The target is a SnoaL-like domain-containing protein from Xylariales.

Target sequence: MSTMTTSTLLHDRLDSLYEVWQSLSPGSSSEDFKAFADFFSQDCTAWLLSMREHETPSIGRSGVIEGIQTAIQDSQIKARRVLKRFTDVTGSTISCEMQNSLTVHGKPLDPLYETAVVAFNDQGFITDFKLYSCRSAIVAIIQDVTGVGPYERHNECHKL

Starting minibinder sequence: GEESIEELVARLMKQAEKYSEAVRQGLKRFFEEAKGMSPAEYNRVLRLLLAFPDDAKRFLRRFQ

Predicted complex (target, then binder):
Amino acid sequence: MSTMTTSTLLHDRLDSLYEVWQSLSPGSSSEDFKAFADFFSQDCTAWLLSMREHETPSIGRSGVIEGIQTAIQDSQIKARRVLKRFTDVTGSTISCEMQNSLTVHGKPLDPLYETAVVAFNDQGFITDFKLYSCRSAIVAIIQDVTGVGPYERHNECHKL
Amino acid sequence: GEESIEELVARLMKQAEKYSEAVRQGLKRFFEEAKGMSPAEYNRVLRLLLAFPDDAKRFLRRFQ
Repeated sequence: MSTMTTSTLLHDRLDSLYEVWQSLSPGSSSEDFKAFADFFSQDCTAWLLSMREHETPSIGRSGVIEGIQTAIQDSQIKARRVLKRFTDVTGSTISCEMQNSLTVHGKPLDPLYETAVVAFNDQGFITDFKLYSCRSAIVAIIQDVTGVGPYERHNECHKL
Repeated sequence: GEESIEELVARLMKQAEKYSEAVRQGLKRFFEEAKGMSPAEYNRVLRLLLAFPDDAKRFLRRFQ
């Protein structure tokens, strides 16, 4: 009951963040993107596209606004199914395994398995957000649509 | 400033006047179950419930 109650509230906060994320599209207003960023602390660090060596994180609420706007241009979350929830021994860091359904440049991608690891401050704002997923399918779809990408051109876009 | 647990409870009860009957019943049950919480966790939970009304309503409905 006791430590479990804080954990439940923080997991509810993360679910609420994803509800906002699922509502976002390229046509969303600046207020909608700000509502996403309002879940984060002013000094946050956020890896919204996944942890990658060449990616710089979004820093602070202004960075999160820019980061989510960028993420939404390439893909939108159509459905999210939480598979498992974890909380660390301190109760301030949680993680969530999920099965997501995305649209990537108008093309469906389902399922995409992702894990979020999220740290909260004492006020309930996100201070650190790390998304882990294999982005190869997302990148392949972007390459198929745009003609630009890192994969060899054995597929249909240039030979057929 | 540093608010006591009594002050946080009073603020939460005042905020909850705007909530549905189902949520207010959940709040009553939450207070009964909170008797088993450490003061530190109770303080943290109260602050979270105050800060995030939509999450608070969702959480408190589960105490019905």

Every structure and outcome here is a computed view of the interface, and none is a laboratory measurement.

## Mutant 1: positions 41 and 47

Changing the binder from E to M at position 41 and R to H at position 47 is predicted to be strongly detrimental. E41 hydrogen bonds to target T6, and R47 to the backbone of target D122. Methionine cannot replace a carboxylate and histidine has less reach than arginine, so both bonds may be lost, though the mutant cannot be placed reliably enough to tell. The starting design remains our template.

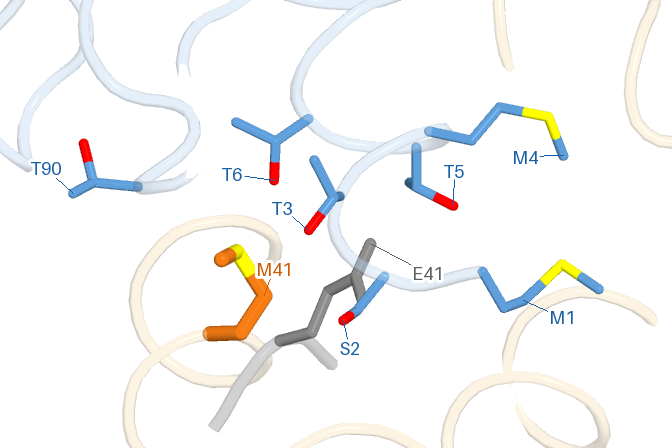
E to M at position 41, with the old side chain gray, the new one orange and target residues, including S2 and T6, blue. Here and below, any dashes link polar atoms that lie close in one sampled model; only those that persist from model to model count as bonds in the text.

## Mutant 2: positions 37 and 55

M to F at position 37 with D to P at position 55 appears to impair predicted binding severely, leaving no trustworthy pose. In the template, M37 rests on target T5, while D55 forms a salt bridge with target R13 and a hydrogen bond with target S16. Proline offers neither interaction and may distort the fourth helix, but the phenylalanine could share the blame.

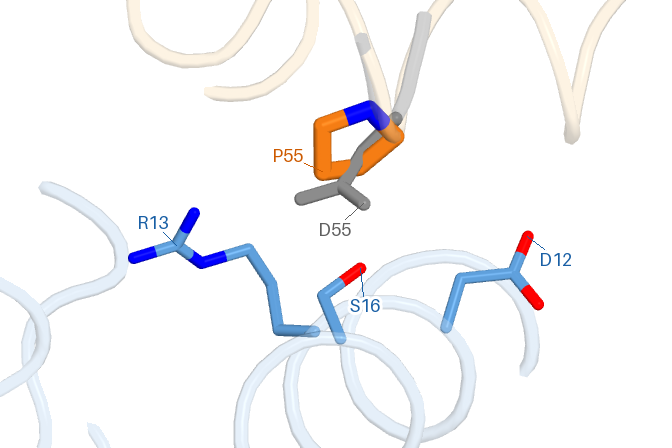
D to P at position 55, beside target D12, R13 and S16.

## Mutant 3: position 30

The computed outcome of F to W at position 30 is an improvement. The phenylalanine only grazes target T5, and the tryptophan only grazes target M4. Around it, however, binder E33 and M37 gain packing against M4 and binder L48 reaches target T6, while two binder residues leave T5. The larger ring probably helps by rearranging its neighbours. This becomes the template.

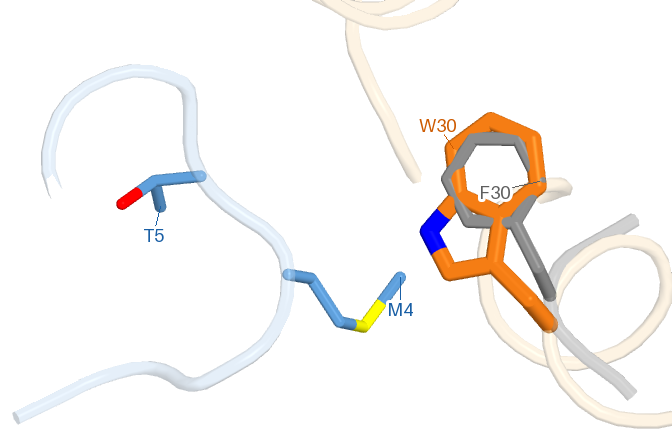
F to W at position 30, near target M4 and T5.

## Mutant 4: positions 37 and 44

Relative to the template, M to L at position 37 with R to Q at position 44 is expected to benefit binding. Leucine keeps the contact with target M4. Glutamine stays against target T6 and trades a salt bridge with target D122 for a hydrogen bond to its backbone. Binder W30 also gains a hydrogen bond to the M4 backbone. These bonds may explain the gain, and both changes are carried forward without individual credit.

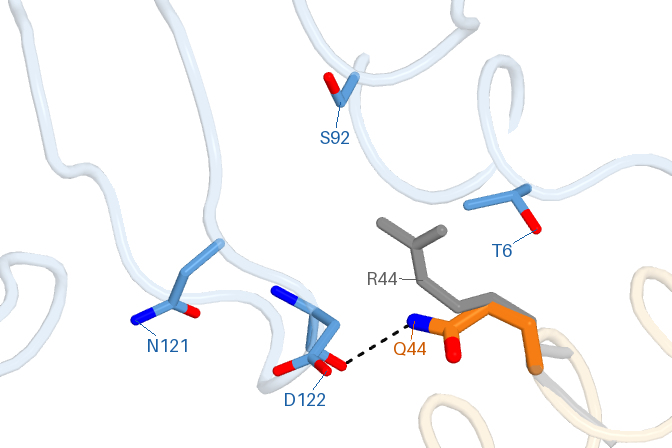
R to Q at position 44, with target T6 and D122.

## Mutant 5: positions 52 and 63

If you change F to W at position 52 and F to L at position 63, predicted binding drops sharply. W52 keeps much of the packing on target R13, G124 and F125 and hydrogen bonds to the backbone of target Q123. L63 loses target T3, and binder W30 and R58 lose their bonds to the target backbone. One new bond seemingly cannot offset this scattered loosening.

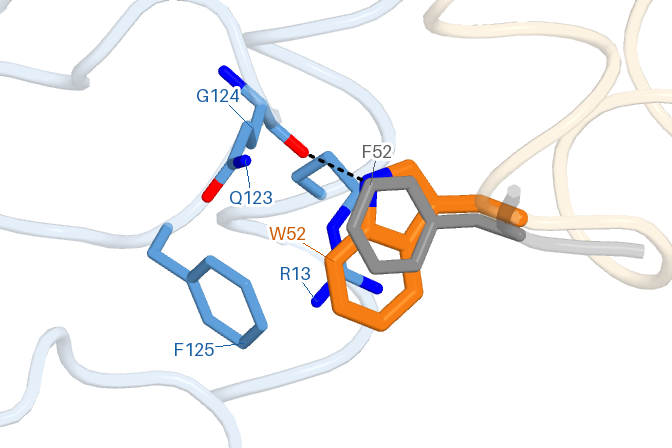
F to W at position 52, against target R13, Q123, G124 and F125.

## Mutant 6: position 45

Against the template, V to T at position 45 loses on predicted affinity. Valine lies against target T5 and T6. Threonine, similar in shape, hydrogen bonds to T6 instead, while binder E41 loses a hydrogen bond to that residue and binder Q44 stops packing on it. The hydroxyl may be competing for a partner that is already satisfied.

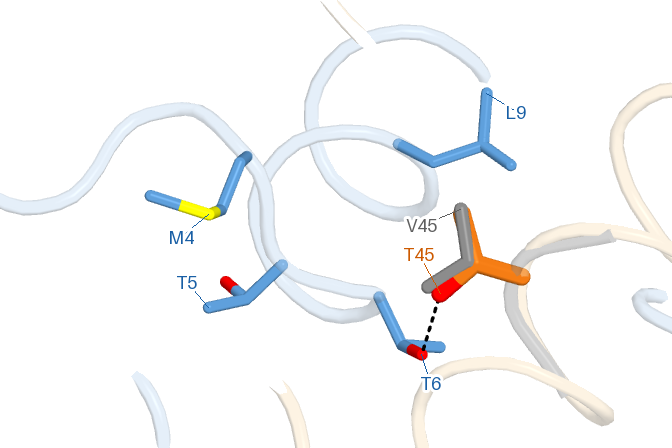
V to T at position 45, beside target T5 and T6.

## Mutant 7: position 49

For L to Q at position 49, the computed verdict is strongly detrimental. Leucine meets target L9 in a simple hydrophobic contact, and with glutamine no dependable complex emerges. A polar amide would probably have to shed water here without finding a hydrogen bond partner in return.

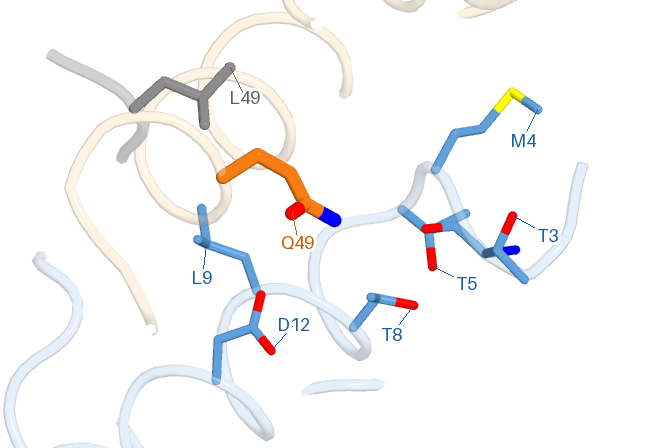
L to Q at position 49, laid onto the template's pose near target L9.

## Mutant 8: positions 47 and 62

R to P at position 47 with R to V at position 62 appears to weaken modelled binding greatly, and the binder's placement becomes uncertain. R47 has no stable target contact in this template, but proline could disrupt the third helix. Valine, meanwhile, cannot reproduce the salt bridge from R62 to target D12. Either change might be enough.

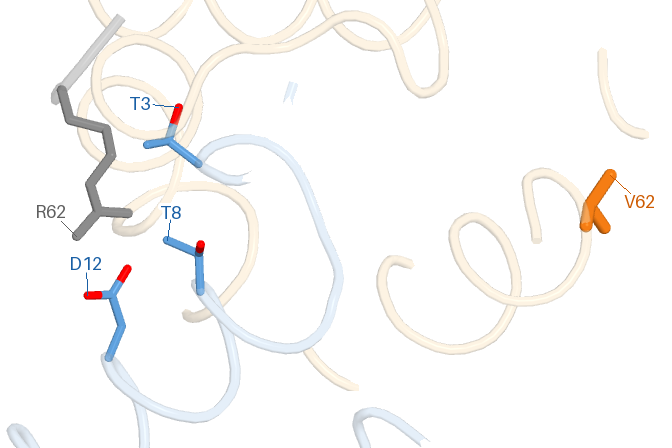
R to V at position 62, laid onto the template's pose near target T8 and D12.

## Mutant 9: positions 33 and 48

The predicted outcome of E to D at position 33 with L to Y at position 48 is a large loss. In the template, E33 touches target M4 and L48 touches target L9. Aspartate may be too short and tyrosine too bulky, but there is no credible pose in which to check either idea.

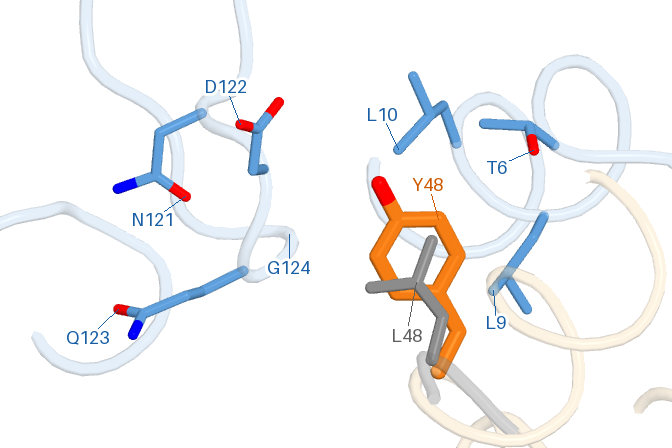
L to Y at position 48, among target T6, L9, L10 and Q123.

## Mutant 10: positions 56 and 59

A to R at position 56 with F to M at position 59 is expected to be very detrimental to binding. A56 just brushes target L9, and arginine finds no lasting partner. M59 still covers target M4, T8 and L9, but the backbone hydrogen bond to target D12 disappears. Binder E33 and L37 leave M4, and binder D55 comes close to the like-charged D12. These costs seem to outweigh a new salt bridge from binder R58 to D12.

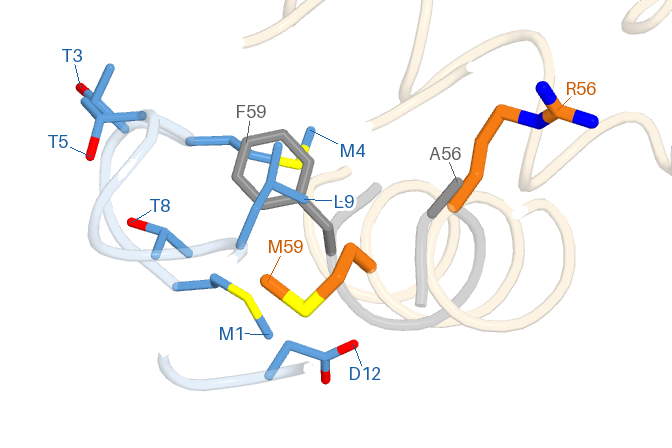
F to M at position 59 and A to R at position 56, with target M4, T8, L9 and D12.

## Mutant 11: positions 58 and 63

Change R to I at position 58 and F to W at position 63, and modelled binding goes down. Isoleucine still touches target D12 but gives up the hydrogen bond to its backbone and the salt bridge with target E19. W63 keeps target M4 and loses target T3. The missing polar contacts are a plausible cause, though the two changes cannot be separated.

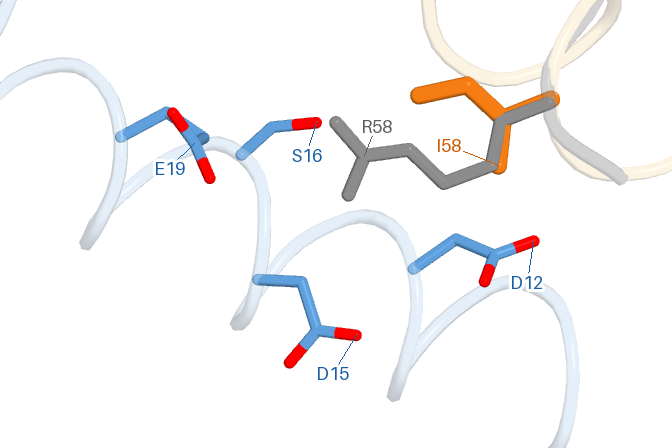
R to I at position 58, facing target D12, S16 and E19.

## Mutant 12: positions 47 and 62

The mutant with R to K at position 47 and R to H at position 62 loses heavily to the template on computed affinity. Neither residue at 47 engages the target consistently, which points suspicion at 62. Histidine, shorter and mostly uncharged, loses both the packing on target T8 and the salt bridge with target D12. The hydrogen bond from binder W30 to target M4 goes too.

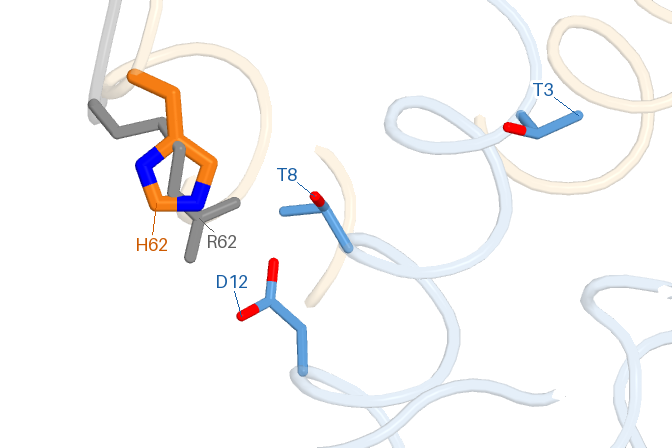
R to H at position 62, near target T3, T8 and D12.

## Mutant 13: positions 33 and 54

For E to L at position 33 with D to K at position 54, the predicted verdict is beneficial. Leucine contacts target M4 just as glutamate does, position 54 has no steady partner either way, and binder L48 gains target Q123. The contacts explain little here, although a hydrophobic side chain should suit methionine better than a carboxylate. Both changes enter the template.

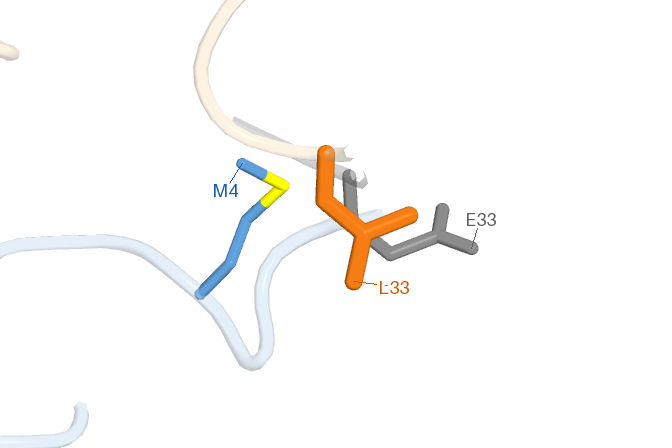
E to L at position 33, beside target M4.

## Mutant 14: position 59

F to I at position 59 appears to reduce predicted binding. Isoleucine retains target M4, T8 and L9, but the backbone hydrogen bond to target D12 gives way to packing. As in mutant 10, binder residues 33 and 37 release M4 and binder D55 approaches the negative charge of D12. The repetition suggests that the aromatic ring sets how the surrounding surfaces meet.

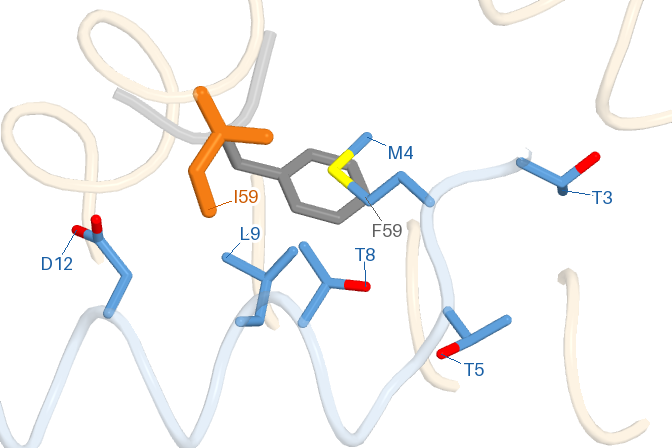
F to I at position 59, among target M4, T8, L9 and D12.

## Mutant 15: position 48

The modelled outcome of L to Q at position 48 is a large loss. Glutamine keeps target L9 and Q123, adds target G124 and hydrogen bonds to the backbone of target D122. Yet binder Q44 loses its own bond to that backbone, and binder E41 loses both bonds to target T6. As at position 45, a new polar group seems to displace better interactions.

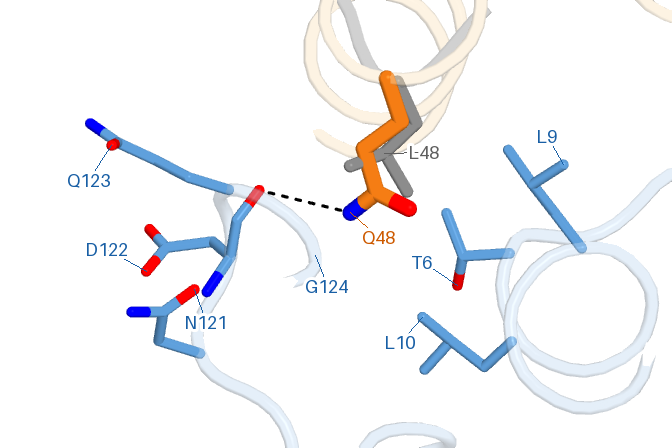
L to Q at position 48, with target L9, D122, Q123 and G124.

## Mutant 16: positions 52 and 56

F to W at position 52 with A to E at position 56 is expected to harm binding greatly, and no convincing pose is found. Tryptophan enlarges the ring lying between target R13 and F125, while glutamate puts a charge near target L9 and the acidic target D12. Both may fit poorly, though neither is tested alone.

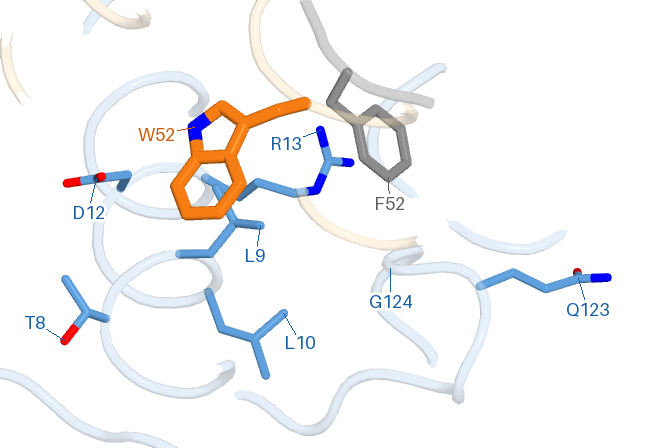
F to W at position 52, laid onto the template's pose near target R13, Q123 and G124.

## Mutant 17: positions 45 and 59

If you change V to P at position 45 and F to M at position 59, computed binding falls steeply. Proline loses target T5, scarcely reaches target T6 and may bend the third helix. M59 keeps target T8 and L9 but leaves target M4, which also loses its hydrogen bond with binder W30 and its packing with binder L33. The grip on the target's N-terminal segment seems to loosen.

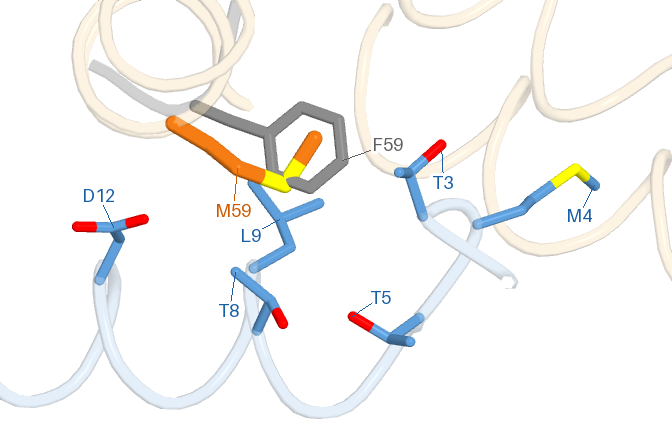
F to M at position 59, with target M4, T8 and L9.

## Mutant 18: position 52

Against the template, F to L at position 52 loses badly on predicted affinity. Leucine retains target R13 but no longer covers target Q123, G124 and F125. Binder L48 and A51 pick up some packing, while binder E41 and Q44 lose their hydrogen bonds. This patch probably needs the breadth of a flat ring.

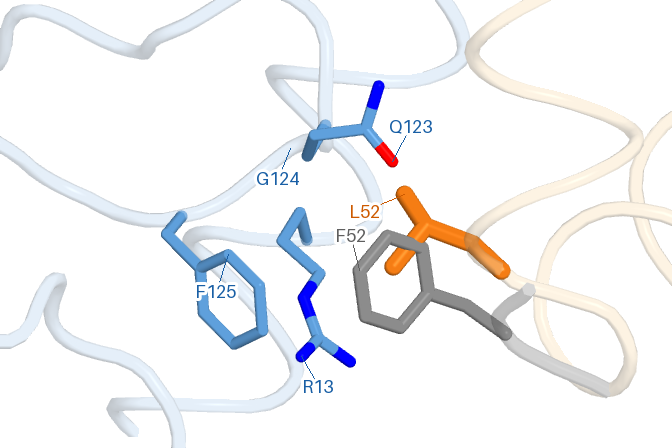
F to L at position 52, beside target R13, Q123, G124 and F125.

## Mutant 19: positions 52 and 56

For F to Y at position 52 with A to V at position 56, the computed verdict is strongly detrimental. Tyrosine hydrogen bonds to the backbone of target Q123 but loses target F125, and valine makes no consistent contact. Binder V45 slips off target T6, and binder L48 off Q123. Either the hydroxyl or the extra bulk at 56 may upset the fit.

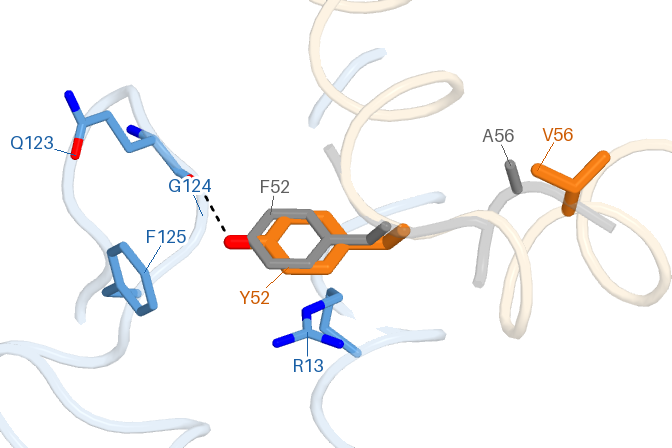
F to Y at position 52 and A to V at position 56, with target R13, Q123, G124 and F125.

## What the predictions favor

The best design is mutant 13, which carries W30, L33, L37, Q44 and K54. It has a confidently modelled interface and is predicted to bind far better than the starting design.

Final sequence: GEESIEELVARLMKQAEKYSEAVRQGLKRWFELAKGLSPAEYNQVLRLLLAFPKDAKRFLRRFQ

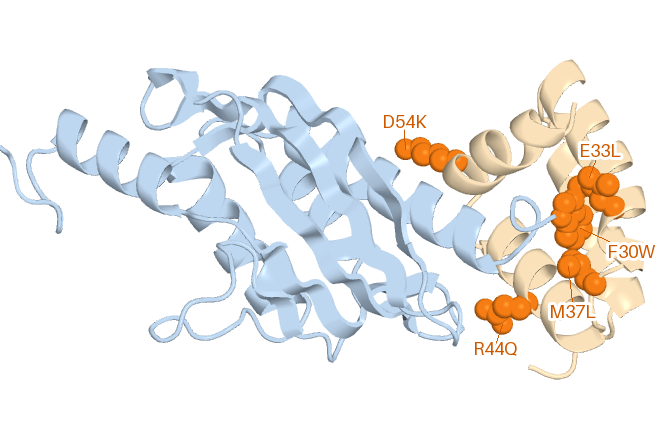
The final complex, with the target pale blue, the binder pale orange and side chains that differ from the start as orange spheres.

The predictions favor a hydrophobic centre, with binder V45 on target T5 and T6, and binder L48, L49 and F59 around target L9. Phenylalanine is preferred both at 59 and at 52, where it spans target R13 and Q123 to F125. Target M4 is best surrounded by binder W30, L33, L37, F59 and F63, with the tryptophan also bonding to its backbone.

Around that centre they favor matched polar partners. Binder E41 bonds to target T6 and binder Q44 to the backbone of target D122, while binder D55, R58 and R62 pair with target R13, E19 and D12 respectively.

They disfavor polar side chains at 45, 48 and 49 and aliphatic replacements at 52 and 59. With less certainty, because the changes come in pairs, they also disfavor helical prolines, larger rings at 52, residues bigger than alanine at 56 and removal of those salt bridges. An added hydrogen bond tends to be a poor trade when neighbouring residues lose their own contacts.